# Side-chain substitutions in a minibinder for an AraC family regulator

A binding site made of helices, strands and loops presents several kinds of chemistry at once. On this target, an AraC family transcriptional regulator from Chloroflexota, methionines, prolines and aromatic rings lie among acidic side chains and backbone polar groups. A binder has to cover the nonpolar surface while compensating any polar group that it takes out of water. All structures and binding outcomes here are model predictions, and none comes from an assay.

Target sequence, possibly one domain of the full protein: MEPRIESKHAFTVAGKLYHGNNENQEVAQLWGGAGSWMEQIQAIAEPEAAYGVMGNIDMDSGVFDYLAGLAVVEDAPTPEGLDRWSIPAQTYAVFTCTLPTLMQAFHSAYETWLPQSGYRRAGGPEFELYGPAFDPNDPGSQMEIWIPVQAG

Starting minibinder, 76 residues: MKSNEELFEEALEIIDEIFEVLMDEDEEDEEEKSEKIDELVEEFEELLDEFEGEEQYIYKYYGAPVLAAVAYARRR

Co-folded model of the target and the binder:
């Protein structure tokens, strides 16, 4: 599995944030409610792609942050009851995968590719990108994972 | 006792089986299909608890979007 290396300007994702260990499949509930929060941000969003932003895992408890959302205009105010995550300009290793291979893609990236790549994991969140080619009803459709990296 | 590598391979097999059941359009009994997926998801979550050390939390972390995708597909 060979990624592309891509630099991305700073951007902001708005949507619904979950903080916890996903014990009750709370991340799924964020996506299950997507019709509501997407409608609330439609005026400020770039709706052609959705993001699952992940980070801040606590290795002692298994608690992490996950934001389900859309990219939004940087200066737009976030509607009440929604959350945002501002992601810095960063270089990423970008891997193409599908929903059934998503977990394997993360594993291969960290266990196989990264150790031999000459890069190391940069700070900041990683994310799934559900772009225009993605169809949630087609498990063969392509999506991406974006892992922040820096020279090692 | 299973190694973390063996546990990971089993997790991938369970994911494959879940999507096979989800995509089985010949299954007419939606309740039976839903029950089978419930069993597989439970098996997947229990297997994630068998990892030792930090890997338990890392695989739960990366498993969260997979479980979300399964939940989304079931709503059809």
């Amino acid at each position: 599995m060979e990624p592309r290396i891509e630099s991305k300007h700073a951007f902001t994702v708005a949507g619904k944030l979950y903080h916890g260990n996903n014990e009750n499949q709370e991340v799924a509930q964020l996506w299950g409610g997507a019709g509501s929060w997407m409608e609330q941000i439609q005026a400020i969003a770039e709706p052609e792609a959705a993001y699952g932003v992940m980070g801040n895992i606590d290795m002692d408890s298994g608690v992490f942050d996950y934001l389900a959302g859309l990219a939004v205009v940087e200066d737009a105010p976030t509607p009440e009851g929604l959350d945002r995550w501002s992601i810095p300009a960063q270089t990423y290793a970008v891997f193409t995968c599908t929903l059934p291979t998503l977990m394997q893609a993360f594993h291969s990236a960290y266990e196989t590719w990264l150790p031999q790549s000459g890069y190391r994991r940069a700070g900041g969140p990683e994310f799934e990108l559900y772009g225009p080619a993605f169809d949630p009803n087609d498990p063969g459709s392509q999506m991406e994972i974006w892992i922040p990296v820096q020279a090692g | 006792m299973k190694s973390n590598e063996e546990l990971f391979e089993e997790a991938l097999e369970i994911i494959d089986e879940i999507f096979e059941v989800l995509m089985d359009e010949d299954e007419e009994d939606e309740e039976e299909k839903s029950e089978k997926i419930d069993e597989l998801v439970e098996e997947f979550e229990e297997l994630l608890d068998e990892f030792e050390g930090e890997e338990q939390y890392i695989y739960k972390y990366y498993g969260a979007p997979v479980l979300a995708a399964v939940a989304y597909a079931r709503r059809r």

The binder faces the target mainly with its first and third helices. Each variant carries one substitution and is compared with the parent sequence, the best design up to that point.

## Y61F

Binder Y61, on helix 3, hydrogen bonds to the backbone of target M54 and G55 and rests against those residues, I57, F64 and E126. Phenylalanine keeps the ring and removes the hydroxyl.

The variant ranks far lower. F61 preserves most of the packing, but the backbone hydrogen bonds and the G55 contact disappear, and nearby binder A64 and V66 lose contacts too. The hydroxyl probably anchors the ring against the target strand while satisfying backbone groups that the ring shields from water.

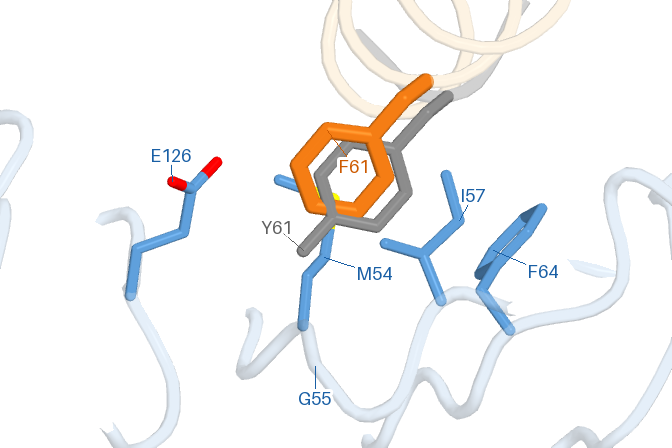
Y61F beside target M54, G55, I57, F64 and E126, with the old side chain in gray, the new one in orange and target residues in blue. Dashes in these pictures mark polar contacts in a single prediction; the discussion ignores those that don't recur across predictions.

## L12K

On helix 1, binder L12 lies against target Q104. Lysine exchanges its branched hydrocarbon for a flexible chain with a charged tip.

This substitution is computed to be strongly unfavorable. K12 still touches Q104, so the contacts do not explain the drop. One possibility is that the position is too sheltered for a charge without a partner.

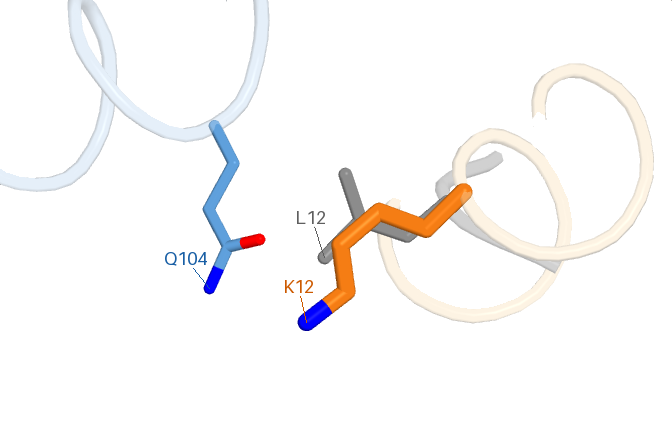
L12K next to target Q104.

## F19E

Binder F19, further along helix 1, covers target L99, P100 and P139. Glutamate puts a carboxylate in place of the ring.

The design ranks much lower, and the model no longer places the binder with confidence. There are thus no reliable new contacts to read, but leucine and proline side chains offer nothing to compensate a carboxylate for lost water.

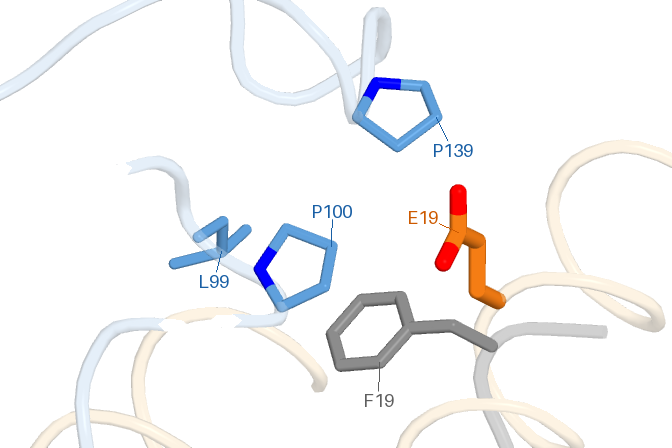
F19E with target L99, P100 and P139.

## R76N

R76, the binder's C-terminal residue, only grazes target N137. Asparagine is shorter and uncharged.

R76N ranks higher and becomes the parent sequence. N76 is just as marginal a contact. Elsewhere, binder E55 meets target M59, and binder Y59 loses its hydrogen bond to target H107. These shifts give no clear reason for the gain.

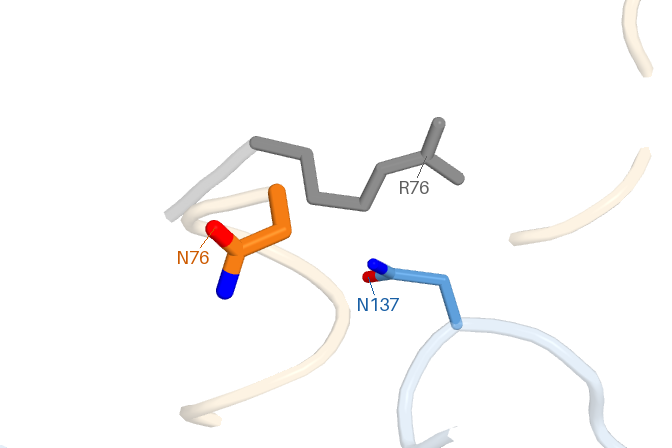
R76N near target N137.

## Y62W

Binder Y62, on helix 3, sits against the target's aromatic F106 and Y110. Tryptophan offers a larger ring system.

The change is computed to be favorable, and W62 joins N76 in the parent sequence. The indole keeps both neighbors and also reaches target H107, while binder E54 takes over from E55 against target M59. A broader flat surface probably covers this face of the target helix more completely.

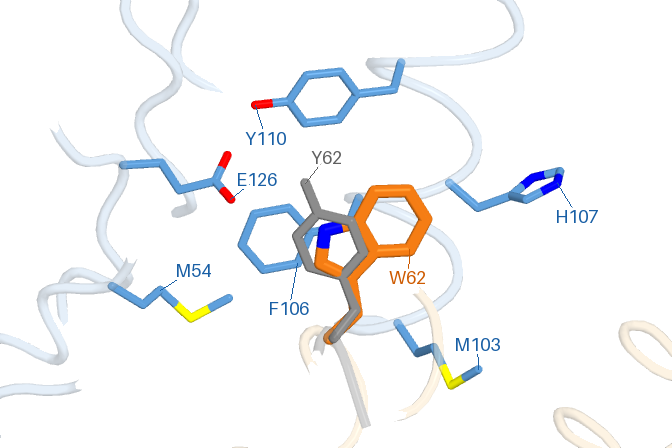
Y62W among target M54, M103, F106, H107, Y110 and E126.

## Y57N

Binder Y57 lies along the target loop of M59, D60, S61 and G62. Asparagine replaces its ring with a small amide.

The ranking is essentially unchanged, and the parent keeps Y57. N57 touches G62 and hydrogen bonds to the backbone of target M59, while binder E54 comes near the like charge of target D60. The new hydrogen bond may offset the lost packing.

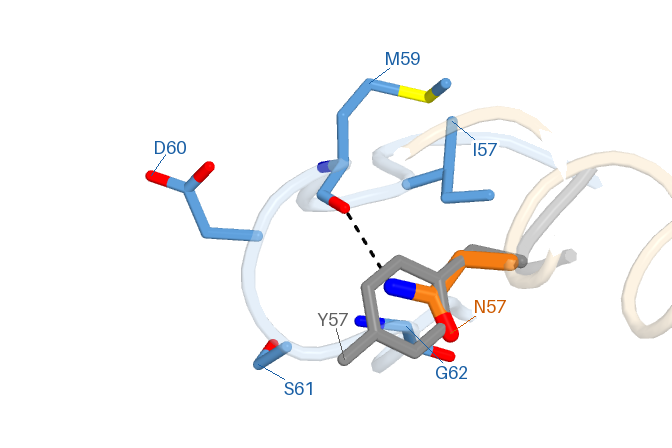
Y57N alongside target I57, M59, D60, S61 and G62.

## A68R

The methyl group of binder A68, on helix 3, meets target V27 and A28. Arginine adds considerable length and a positive charge.

Variant and parent rank about equally, so alanine stays. R68 reaches a different set of target residues: W31, L99, Y130 and F134. Binder E45 gains a hydrogen bond to target Q25, while binder A69 loses touch with target L99. There appears to be room for a long side chain, but the rearranged contacts bring no net benefit.

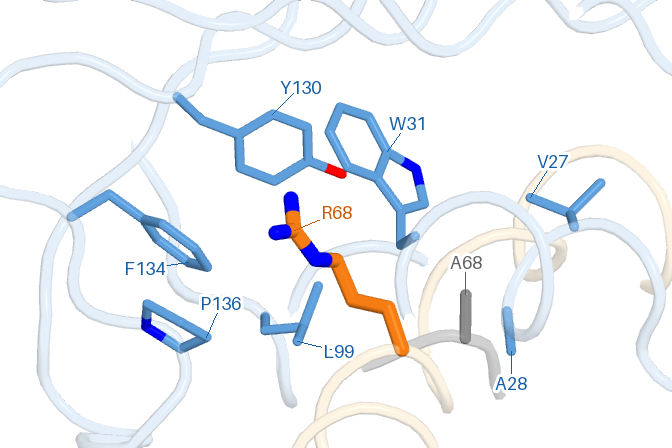
A68R with target V27, A28, W31, L99, Y130, F134 and P136.

## E54L

Binder E54, near the start of helix 3, rests against target M59. Leucine removes the charge and offers the methionine a hydrocarbon partner.

The computed effect is strongly unfavorable, and no dependable binding pose emerges. The single contact of E54 does not account for so large a loss. Glutamate may help the binder itself, since acidic residues often stabilize the N-terminal end of a helix.

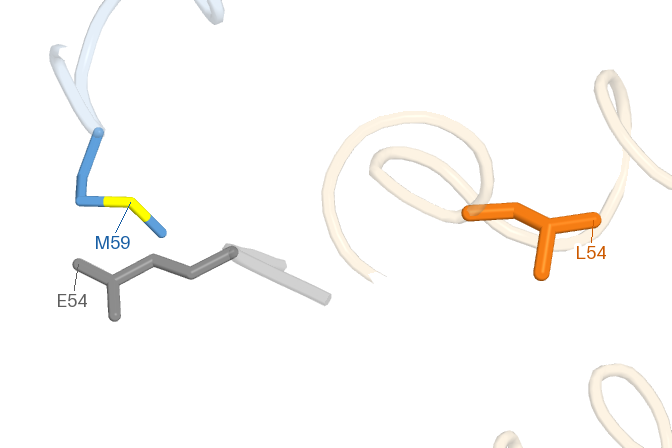
E54L near target M59, with the variant overlaid on the parent's pose.

## A69S

Binder A69 touches target L99 from helix 3. Serine adds a hydroxyl with little extra bulk.

The substitution is computed to be neutral and is not carried forward. S69 keeps the L99 contact, which suggests that either small side chain fits.

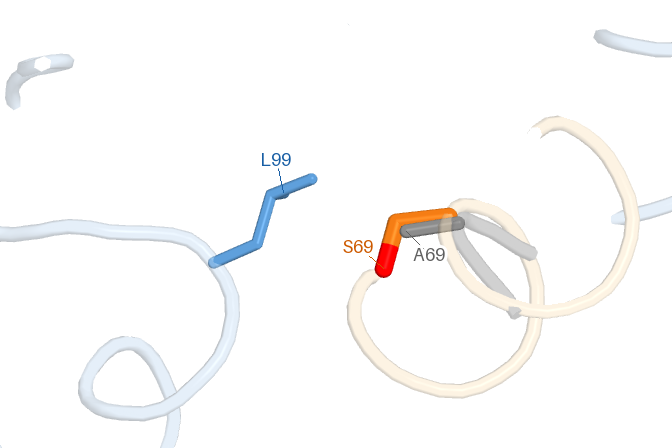
A69S beside target L99.

## L48F

Binder L48, on helix 2, sits just at the edge of contact with target M103. Phenylalanine extends further.

The variant ranks level with the parent, which retains leucine. F48 does settle against M103. Several binder residues already surround that methionine, so further coverage may add little.

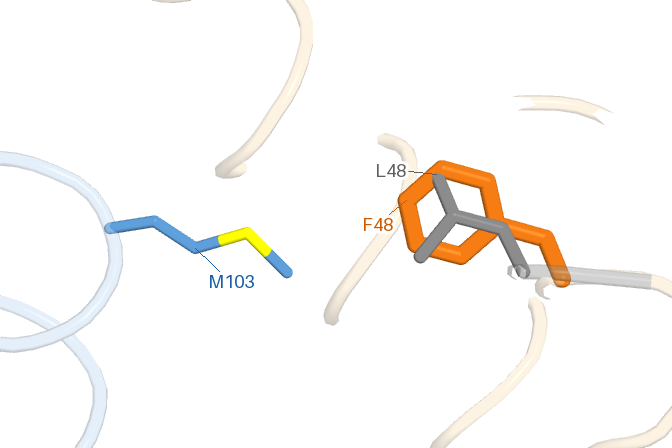
L48F beside target M103.

## A68S

Binder A68, against target V27 and A28, is now replaced by small, polar serine.

There is no appreciable change in rank, and A68 remains. S68 touches target W31 instead. As with arginine, binder E45 hydrogen bonds to target Q25 and binder A71 meets target A28, while some packing is lost elsewhere. The interface seems able to adjust around quite different side chains here.

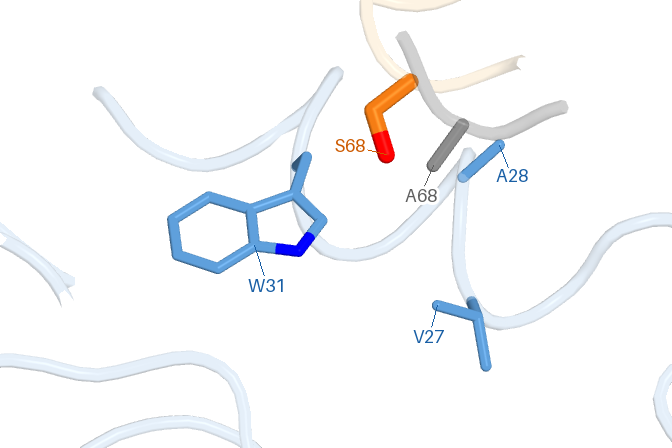
A68S with target V27, A28 and W31.

## E54I

Isoleucine, a β-branched hydrocarbon, takes the place of binder E54 and its contact with target M59.

This variant ranks far below the parent. I54 still meets M59, but binder Y61 loses its packing on target G55, and binder A68 no longer touches target A28. Since leucine is also strongly unfavorable, the likely shared cause is the exchange of a charged residue for a hydrophobic one, perhaps affecting how helix 3 begins or sits.

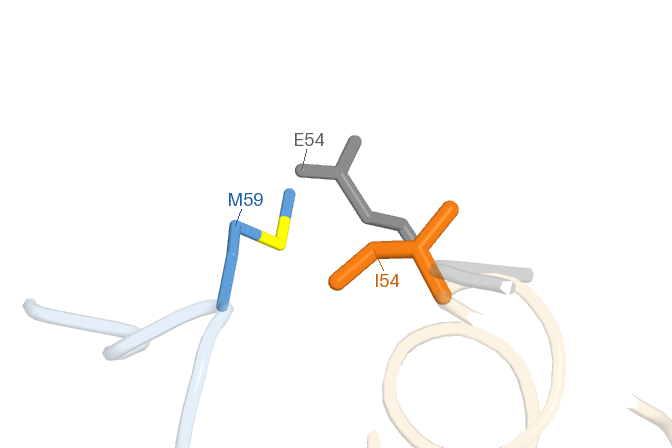
E54I next to target M59.

## D16N

Binder D16, on helix 1, makes only glancing contact with target P100. Asparagine keeps the shape and removes the charge.

The ranking hardly moves, so the parent keeps D16. N16 is equally peripheral, and the charge here appears to matter little.

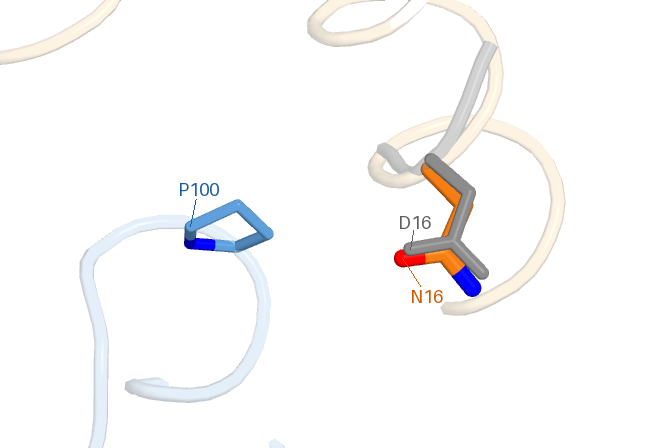
D16N near target P100.

## F19M

Binder F19, over target L99, P100 and P139, is changed to methionine, which is nonpolar but flexible.

F19M is computed to be highly unfavorable. M19 touches the same target residues, although contacts shift elsewhere, with losses at binder E54, A64 and A68 and gains at F8 and E45. Together with F19E, this suggests that the patch needs more than hydrophobicity. A rigid aromatic face probably fits the prolines better than either flexible chain.

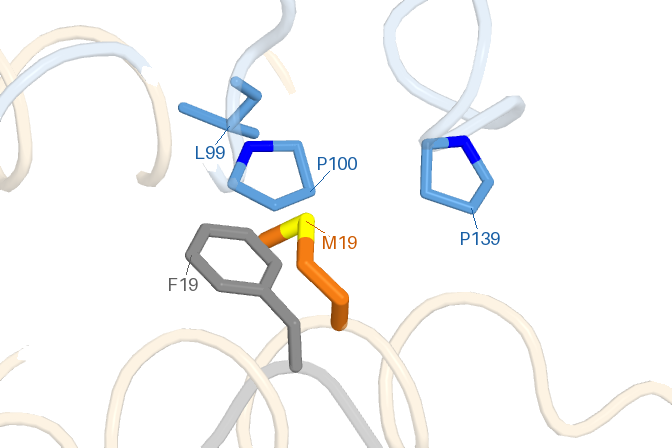
F19M with target L99, P100 and P139.

## I58Y

Binder I58, on helix 3, leans on target M59. Tyrosine brings a longer, aromatic side chain.

The substitution ranks lower. Y58 contacts target I57 as well as M59, but neighboring binder Y57 loses target D60. The ring may crowd this loop, outweighing the added contact.

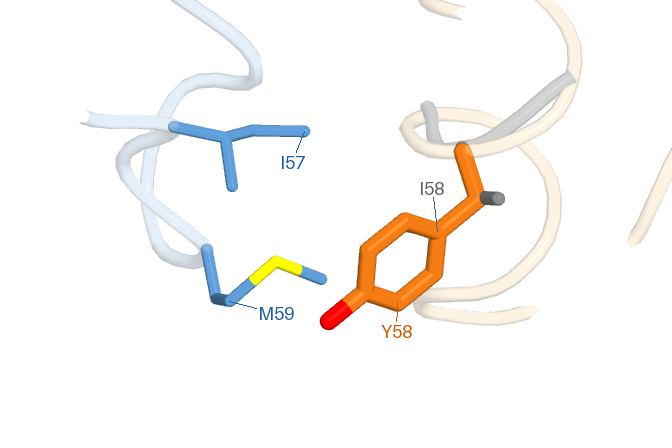
I58Y beside target I57 and M59.

## Y57K

Binder Y57, which spans the target loop from M59 to G62, is replaced by lysine.

The computed effect is negligible, and tyrosine is retained. K57 lies against target M59, S61 and G62 and hydrogen bonds to the backbone of M59 and D60. As with asparagine, backbone hydrogen bonding appears to be a fair trade for ring packing.

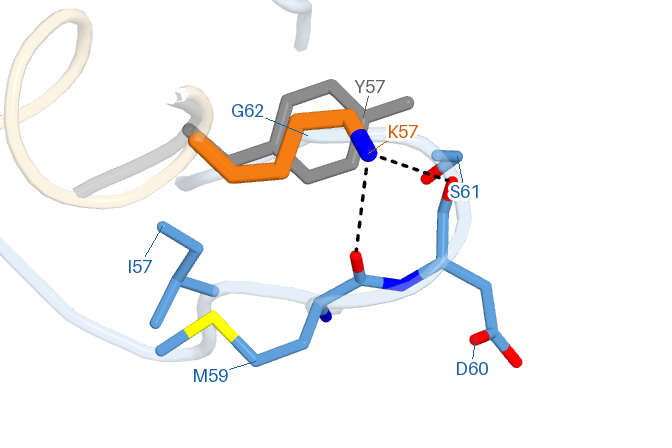
Y57K alongside target I57, M59, D60, S61 and G62.

## W62N

Binder W62 covers target F106, H107 and Y110. Asparagine is much smaller and more polar.

The variant ranks below the parent. N62 reaches only F106, and elsewhere binder E54 approaches the like charge of target D60. Tryptophan outranks both tyrosine and asparagine, consistent with a position that rewards broad aromatic coverage.

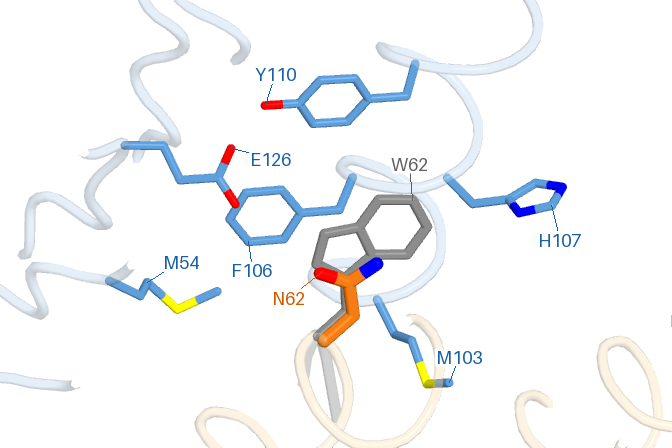
W62N among target M54, M103, F106, H107, Y110 and E126.

## The resulting design

The best design carries R76N and Y62W. It ranks far higher than the starting design, and its interface is predicted with confidence.

Its sequence is: MKSNEELFEEALEIIDEIFEVLMDEDEEDEEEKSEKIDELVEEFEELLDEFEGEEQYIYKYWGAPVLAAVAYARRN

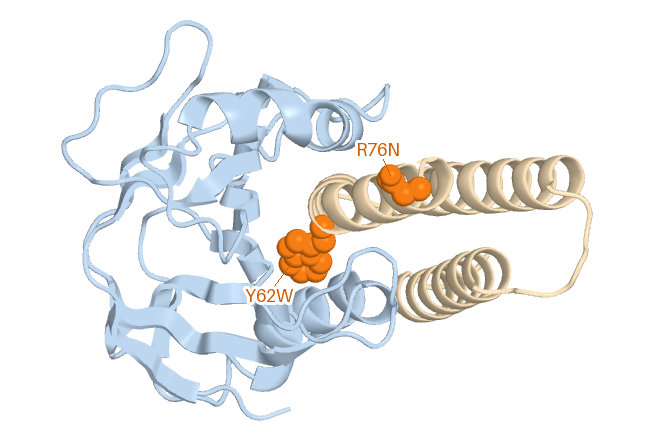
The final complex, with the target in pale blue, the binder in pale orange and the side chains that differ from the start as orange spheres.

## What this target wants from a binder

The predictions favor aromatic side chains at binder positions 19, 61 and 62, each with its own chemistry. Position 19 calls for phenylalanine over target L99, P100 and P139, rather than methionine or glutamate. Position 61 calls for tyrosine, whose hydroxyl can engage the backbone of target M54 and G55; in the final model it also hydrogen bonds to target E126. Position 62 does best with tryptophan across target F106, H107 and Y110.

Around these, the predictions favor leucine over lysine at binder position 12, isoleucine over tyrosine at 58, and glutamate over branched hydrocarbons at 54. Asparagine is preferred to arginine at 76, for reasons the contacts leave open. Binder F8, I15, Y59 and P65 also form part of the modelled interface but are untested, while positions 16, 48, 57, 68 and 69 tolerate the substitutions tried.

For predicted binding, the changes to avoid are removing the hydroxyl at 61, giving up the ring at 19 or 62, placing a charge at 12 or 19, enlarging 58 and making 54 hydrophobic. An extra contact is not enough reason to expect a gain, as L48F and I58Y show.